# Shaping a minibinder against an Acetobacter beta strand repeat protein

The starting design is a 72-residue minibinder that lays its third strand alongside a strand of its target, an autotransporter-associated beta strand repeat-containing protein from Acetobacter orientalis. All structures and binding effects described here are computed, not measured.

Target sequence, possibly a single domain: AIFEGSAGRVEVQDTDASGAFSPVKVSGMQFANNDGQTYVVTGDDLYVTTATTTIRVGDGSSSGASITATLDTVLNDSTVAGGTALVKSDAGTLIITKDQTYTGATTLSGGTLQLGNGGTGGRISSSSAIHNNGALVVDHSDAVALTQGIDGTG

Starting binder: DEDDKVYYEALLYKKDGIYYLKVFRVVEDEEGKEKENLFFEYKNKNKQVVKDAYEDIAFKEIGGIEKYEEYI

In silico complex, binder last:
């Protein structure tokens, strides 16, 4: 999915009008055109479809550093054998505000990944090793222990 | 040869009731020019939580902090 230009907030709904389960499936996301605006994705889970899920915040250039996207919902990897690994790329900032259940590693290949936004949500699994080639920010109101491996030597 | 030197600097300070740990990754070329980037930041209203985060990152990630400054 590509988010650009037209909306600051997207609410995910995993049920149809009759109440039947109708999951929203993604193989990745890009937040590419958010000049001075923030995107928020909230609501029901996003069901990932691949062993590696890439979230881009930007267009690959340094000008994307001003883009901020908040993931205020869960990347659900329950239908992917072995789970998914998250890759956050491009120069912008991804803020995670809901506790994540994905089981693979977290790779920050550029820009900023922010866990939390001053509240108590937005943790990633303690089993998710972090490969940090950008800036990792932890912003919780409660204590968050750093029990997973964190590296990033470029 | 060590044409580029990579090391980490850490800063702990308080602002507006919030404690900040910032860890910068510094790359110094053979001419002594430095490029630094924020590698890790941890902020919390509880000083000990932030100090615990410093111990975690220093122990788990890096072979040492070259320079650690604490402003309280």
């Amino acid at each position: 999915a590509i988010f650009e230009g037209s909306a600051g907030r997207v609410e995910v709904q995993d049920t149809d009008a009759s109440g039947a389960f109708s999951p929203v499936k993604v193989s990745g996301m890009q937040f590419a055109n958010n000049d001075g605006q923030t995107y928020v994705v909230t609501g029901d889970d996003l069901y990932v479809t691949t062993a590696t899920t890439t979230i881009r915040v930007g267009d690959g250039s340094s000008s994307g550093a001003s883009i901020t996207a908040t993931l205020d919902t869960v990347l659900n990897d329950s239908t992917v054998a072995g789970g998914t690994a998250l890759v956050k790329s491009d120069a912008g900032t991804l803020i995670i505000t809901k506790d994540q259940t994905y089981t693979g590693a977290t790779t920050l290949s550029g820009g900023t990944l922010q866990l939390g936004n001053g509240g108590t949500g937005g943790r990633i699994s303690s089993s998710s090793a972090i490969h940090n080639n950008g800036a990792l920010v932890v912003d919780h109101s409660d204590a968050v222990a750093l029990t997973q491996g964190i590296d990033g030597t470029g | 040869d060590e044409d580029d030197k990579v090391y980490y600097e850490a800063l702990l300070y308080k602002k507006d009731g919030i404690y900040y740990l910032k860890v910068f990754r510094v790359v110094e070329d053979e001419e002594g020019k430095e490029k630094e980037n924020l590698f890790f930041e941890y902020k919390n209203k509880n000083k000990q939580v932030v100090k615990d985060a410093y111990e975690d990152i220093a122990f788990k990630e890096i072979g040492g902090i070259e320079k650690y400054e604490e402003y309280i």

Below, residues numbered above 100 belong to the target, and all others to the binder. F39, E41 and K43 pair their backbones with target L136 and V138, joining the proteins as strands join in a sheet. F40 and Y42 cover a hydrophobic patch formed by L136, V138, V144 and L146, while K43 makes a salt bridge with D139.

Around this seam, N44 hydrogen bonds to the backbone of H140 and D142, and R25, on the second strand, to that of T153. The binder's first helix rests V49 against A143 and D56 against L146.

Each variant is built from the best design so far, called the baseline, and is compared with it.

## The helix and the strand beside it

If you make L38Y, A53F and D56F in this binder, predicted binding to the target goes down sharply. L38, on the pairing strand, originally leans on A135, while on the helix A53 grazes L146 and D56 lies against it. The variant cannot be placed reliably on the target, so its new contacts are unknown. Three aromatic rings may be too much bulk here, but none can be blamed individually.

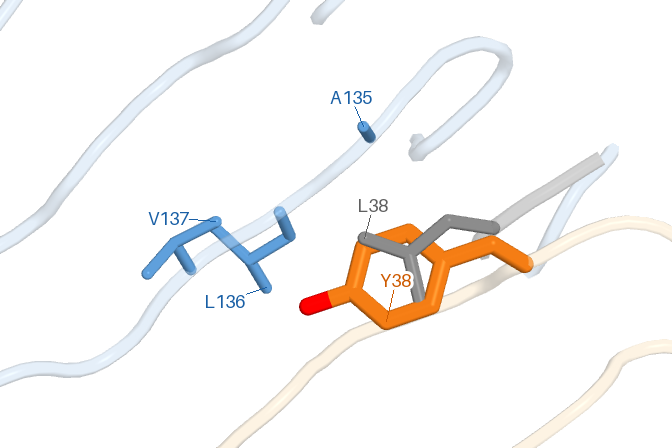
L38Y near target A135, L136 and V137, with the old side chain gray, the new one orange and target residues blue. Only one of the repeated predictions is pictured each time, with dashes for its possible hydrogen bonds; the description keeps to bonds found in a majority of the models.

Once E61S is made, the modelled interaction with the target is strengthened. E61, on the helix, only brushes I150. Serine sits against that residue and hydrogen bonds to its backbone, and F40 now reaches I150 too. Replacing a long, charged side chain with a small polar one plausibly lets the helix settle against this target loop. The variant becomes the baseline.

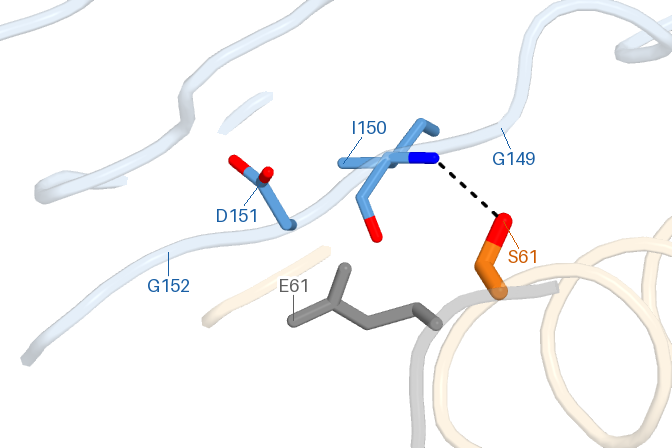
E61S beside the target loop running from G149 to D151 and G152.

Upon D56G, the complex is predicted to form less readily. In the baseline, D56 makes only a glancing contact with L146. Glycine has no lasting contact with the target, and F40 loses I150. Since glycine also tends to loosen helices, the cost may come from the binder's own structure as much as from the small contact removed. D56 stays.

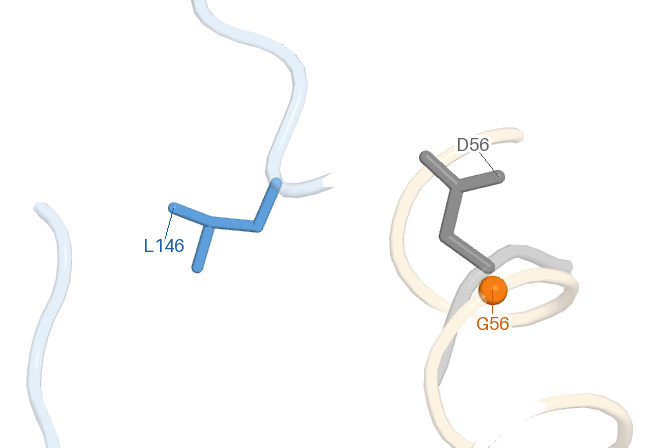
D56G next to target L146.

The combination F39M, V49E and S61Y comes next: predicted binding worsens greatly. In the baseline, F39 pairs with L136 and touches N132 and I150, V49 covers A143, and S61 bonds to the I150 backbone. No dependable binding arrangement emerges for the variant. Losing a flat ring, putting a charge against alanine and crowding the I150 loop are all possible causes, and the variant is set aside.

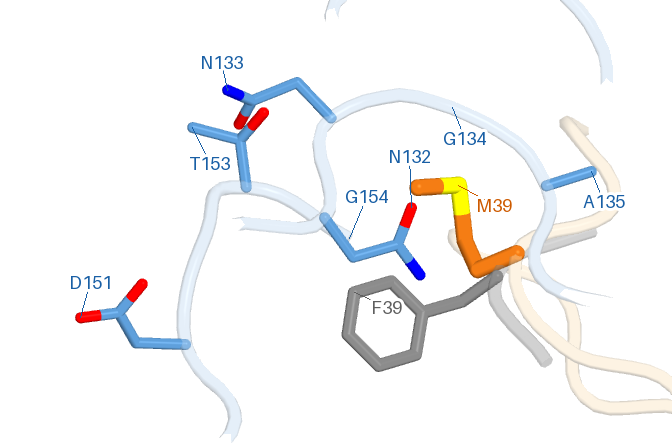
F39M among target N132, A135, D151 and T153.

In the D56T variant, the computed interaction with the target is weakened. Threonine makes fuller contact with L146 than aspartate does, but both F39 and F40 lose touch with I150. In this setting, a local gain seems to come with a shift elsewhere in the interface, so a mutation has to be judged beyond its nearest neighbour. The baseline keeps D56.

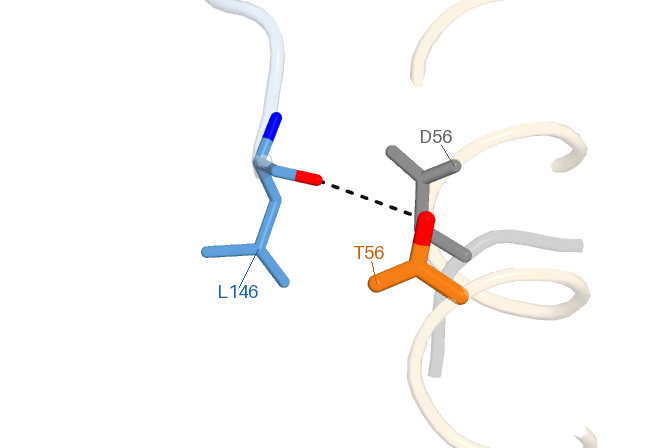
D56T beside target L146.

## The strand pair and the loop around I150

Against the baseline, the variant with L38I, F40H and E41V loses heavily on predicted affinity. All three positions lie on the pairing strand, where L38 meets A135, E41 lies over V137, and F40 spans L136, V138, L146 and I150. The variant's position on the target is too uncertain to interpret. Isoleucine and valine generally suit strands, which makes the polar histidine in a hydrophobic patch the natural suspect, although its effect is not isolated.

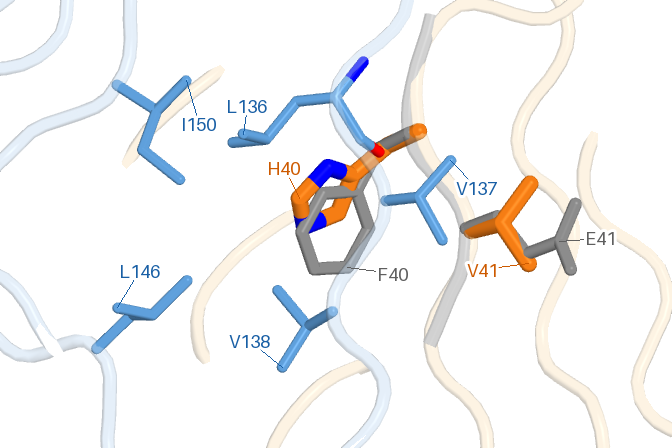
F40H and E41V with target L136, V137, V138, L146 and I150.

If you make S61T, predicted binding stays about where it is. Threonine gives up serine's hydrogen bond and contact with I150, and F40 also loses I150. Meanwhile K60 gains a hydrogen bond to the L146 backbone, which may compensate. The serine bond therefore looks dispensable, and the earlier gain may owe something simply to removing glutamate. With no advantage to threonine, S61 is retained.

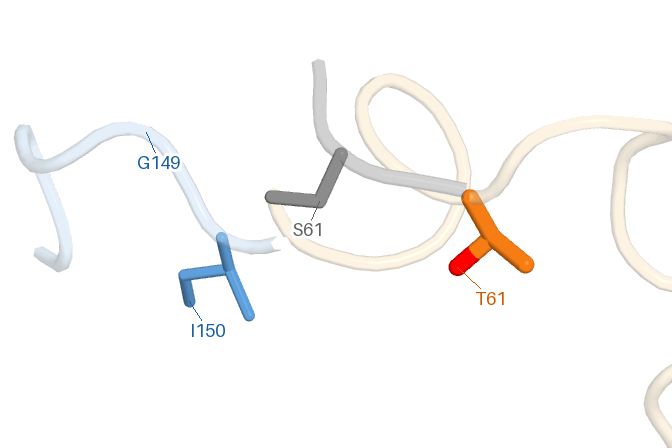
S61T near target G149 and I150.

Once R25L is made, the modelled interaction is badly undermined. Arginine reaches from the second strand to hydrogen bond with the T153 backbone. Leucine still touches T153 but cannot make that bond, and the F40 contact with I150 disappears. This exposed stretch of target backbone appears to need a hydrogen bond donor more than a nonpolar neighbour, and R25 stays.

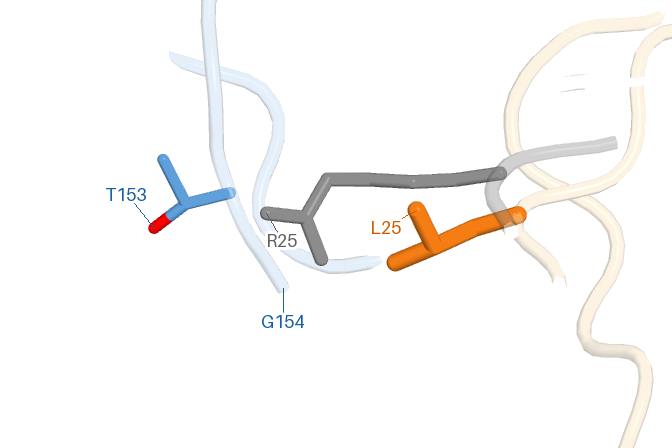
R25L beside target T153 and G154.

Upon F39M, E41D and S61V, the complex is expected to form far less readily. These mutations replace the ring against N132 and I150, shorten the side chain over V137, and remove the hydroxyl near I150. The variant finds no trustworthy placement. Aspartate is a poor strand former and could disturb the pairing with L136 and V138. F39M has now appeared in two heavy losses, but never alone.

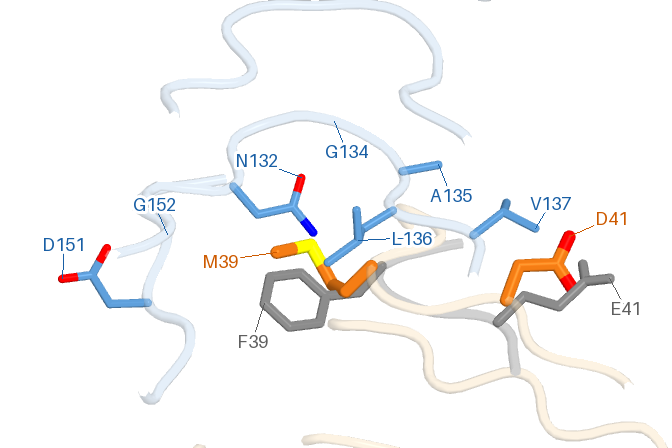
F39M and E41D, with the variant laid onto the earlier design's pose, near target N132, L136, V137 and D151.

With F39N, Y42L and N44Q together, predicted binding worsens severely. The baseline uses F39 against N132 and I150, Y42 to cover V138 and L146 and bond to the V144 backbone, and N44 to bond to H140 and D142. How the variant would sit is unresolved. It removes two aromatic rings and lengthens a hydrogen-bonding side chain, so it may loosen both ends of the strand at once.

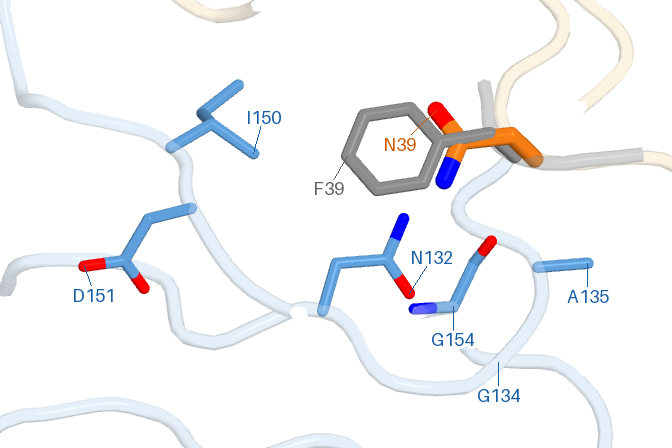
F39N surrounded by target N132, A135, I150 and D151.

In the variant with L38V, F40D and I57L, the computed interaction is greatly weakened. L38 ordinarily touches A135, F40 fills the hydrophobic patch, and helix residue I57 rests on I150. Again there is no credible model of the complex. Two of the changes are conservative, whereas F40D would put a charge among leucines and valine. That is the likeliest cause, though it remains an inference, and the baseline is unchanged.

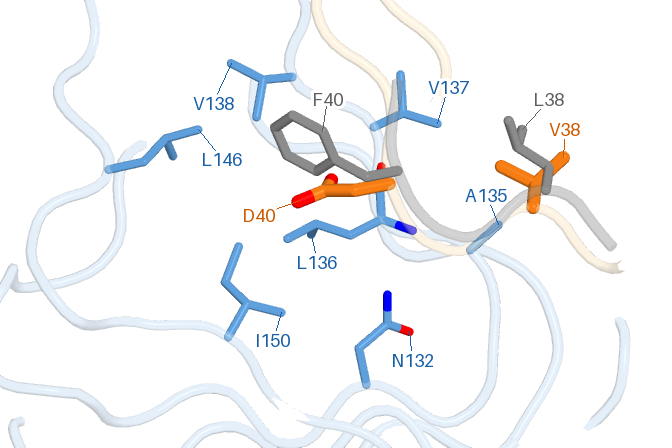
F40D and L38V, with the variant laid onto the earlier design's pose, near target A135, L136, V138, L146 and I150.

## The strand tip and the loop around H140

Against the baseline, the N44S variant wins on predicted affinity. At the tip of the pairing strand, serine keeps asparagine's hydrogen bond to the H140 backbone but drops the one to D142. The K43 salt bridge goes too, as do the contacts of V49 with A143 and I57 with I150. At the other end, R25 and F39 settle against T153, and N37 against G154. The binder may be tilting toward that end, though the contacts do not clearly explain the net gain. This is the new baseline.

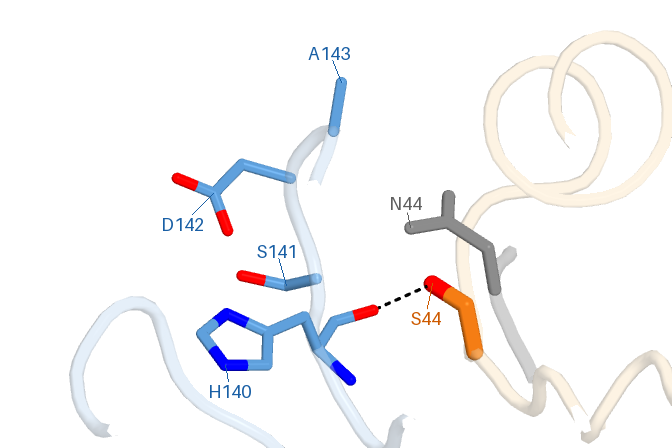
N44S beside target H140, S141, D142 and A143.

If you make S44N, D56T and G63S in that design, predicted binding goes up. The restored asparagine bonds to both H140 and D142. T56 rests against T147, where aspartate only skimmed the stretch from V144 to T147, and loop position 63 has no persistent target contact before or after. The K43 salt bridge and the V49 contact return, and S61 gains a bond to the Q148 backbone. In exchange, F39 leaves T153, Y42 loses a bond to D142, and K43 loses a backbone bond to H140.

All three mutations are carried forward. None can take the credit alone: one reverses an earlier gain, and D56T was unfavorable by itself in an earlier baseline. Their effects seem to depend on context.

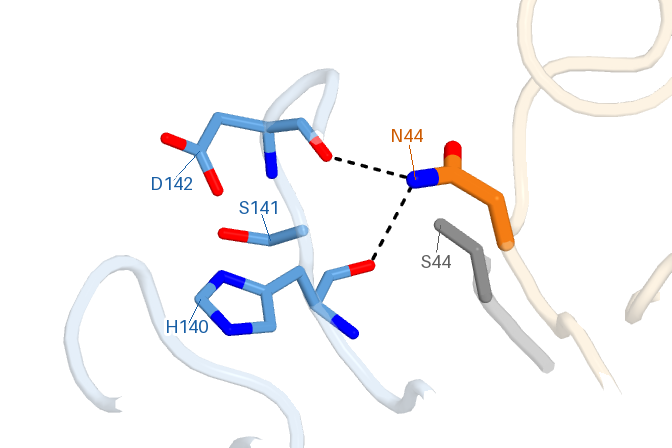
S44N next to target H140, S141 and D142.

Once N44L is made, the modelled interaction is strongly undermined. Leucine lies against S141 and D142, and I57 gains contact with L146, but the hydrogen bonds to H140 and D142 are gone. Leucine is close to asparagine in size, so polarity probably makes the difference. Both asparagine and serine can satisfy this loop's backbone, while leucine can only cover it. N44 is kept.

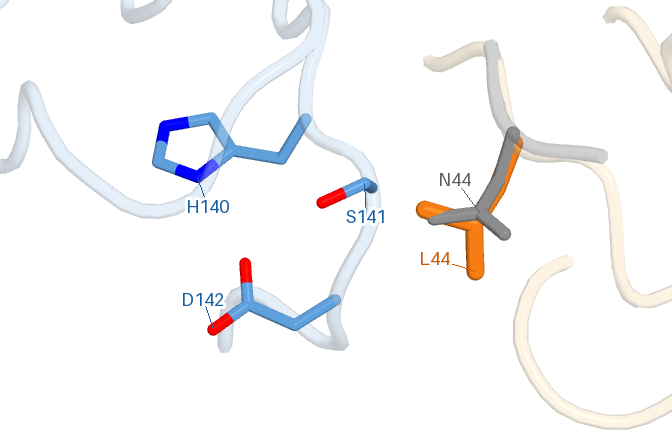
N44L against target H140, S141 and D142.

## Side chains flanking the seam

Upon F40W, Y42R and K60D, the complex is predicted to form much less readily. Despite its size, tryptophan only skims the patch that phenylalanine fits closely. R42 keeps the V138 contact and V144 bond and adds bonds to the H140 and D142 backbone, but gives up tyrosine's close fit against V144. D60 largely withdraws from T147. Elsewhere, N44 trades its D142 bond for one to S141, and S61 loses bonds to L146 and I150. The new polar contacts apparently cannot make up for the poorer fit.

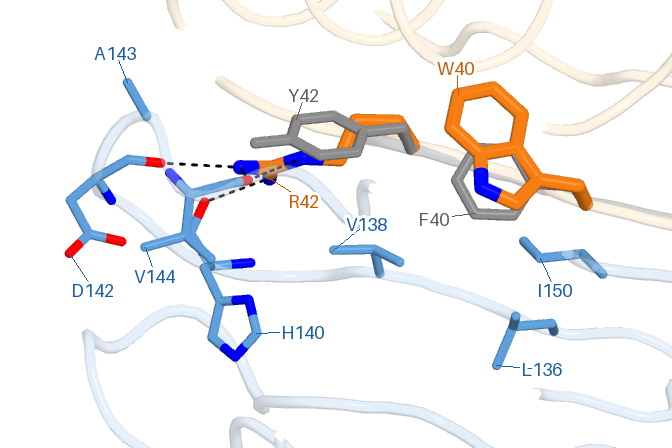
Y42R and F40W with target L136, V138, H140, D142, V144 and I150.

When R25F, F40Y and T56I are combined, predicted binding worsens by a wide margin. Y40 covers the same residues as F40, I56 touches A145 as well as T147, and Y8 gains a bond to the G152 backbone. F25 still meets T153 but lacks arginine's bonds to G152 and T153. This echoes R25L and suggests the same cause, although a tyrosine hydroxyl in the hydrophobic patch could also contribute. The baseline stands.

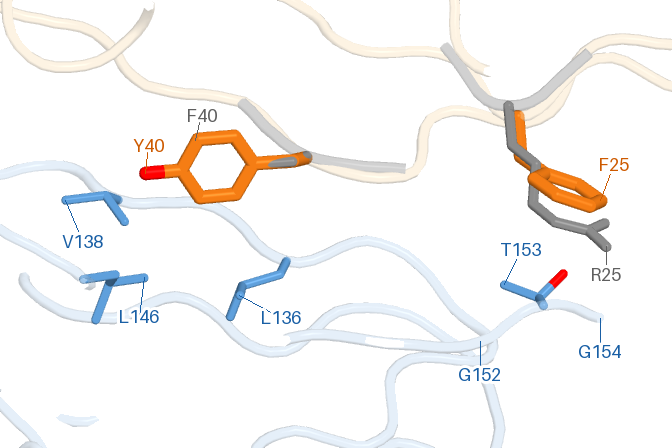
F40Y and R25F near target L136, V138, L146, G152 and T153.

In the variant with K43R, V49Y and I57L, the computed interaction is weakened. Arginine preserves lysine's backbone pairing with V138 and its salt bridge with D139. Y49 touches D142 in addition to A143, and L57, like isoleucine, only brushes L146 and I150. Y42, however, loses its bond to the V144 backbone. The larger residue at 49 might disturb it, but the contacts do not settle which mutation is responsible, and none is adopted.

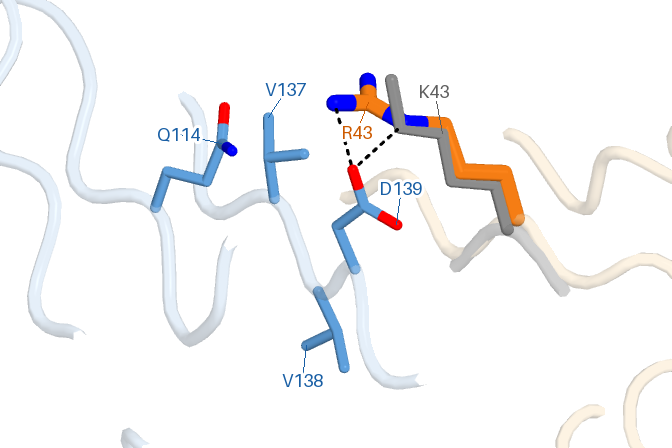
K43R with target Q114, V137, V138 and D139.

## What the target wants from a binder

The best design differs from the start by D56T, E61S and G63S. It is predicted to bind far better, and its interface is modelled with confidence.

Final binder: DEDDKVYYEALLYKKDGIYYLKVFRVVEDEEGKEKENLFFEYKNKNKQVVKDAYETIAFKSISGIEKYEEYI

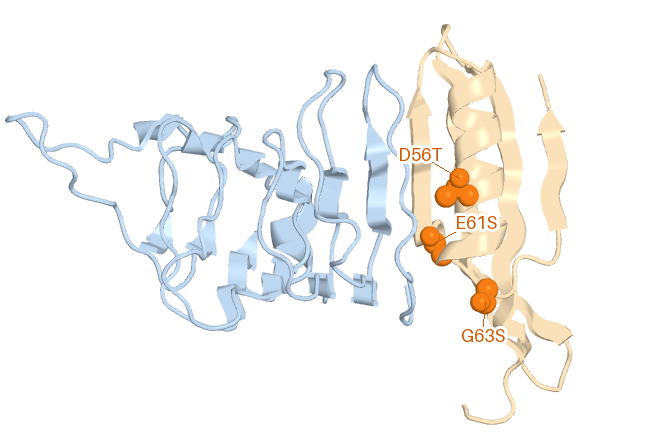
The whole final complex, with the target pale blue, the binder pale orange and the side chains that differ from the start as orange spheres.

The predictions favor a binder strand that pairs with target L136 and V138 through positions 39, 41 and 43. Along it, they favor phenylalanine at 39 against N132 and the I150 loop, phenylalanine at 40 over L136, V138 and L146, and tyrosine at 42 over V138 and V144. A positive side chain at 43 complements D139. Every variant that replaces one of these rings fares much worse, though always in company with other mutations.

At either end of the seam, the predictions favor hydrogen bonds to the target's loop backbone: arginine at 25 for G152 and T153, and asparagine or serine at 44 for the H140 loop. On the helix, they favor a small hydroxyl-bearing residue at 61 over glutamate. Threonine at 56 appears beneficial only as part of a combination, and serine at 63 has no clear role at the interface.

The clearest things to avoid are nonpolar side chains at 25 and 44, followed by glycine at 56. With less certainty, the predictions also argue against polar or oversized residues at 40 and added aromatic bulk on the helix face.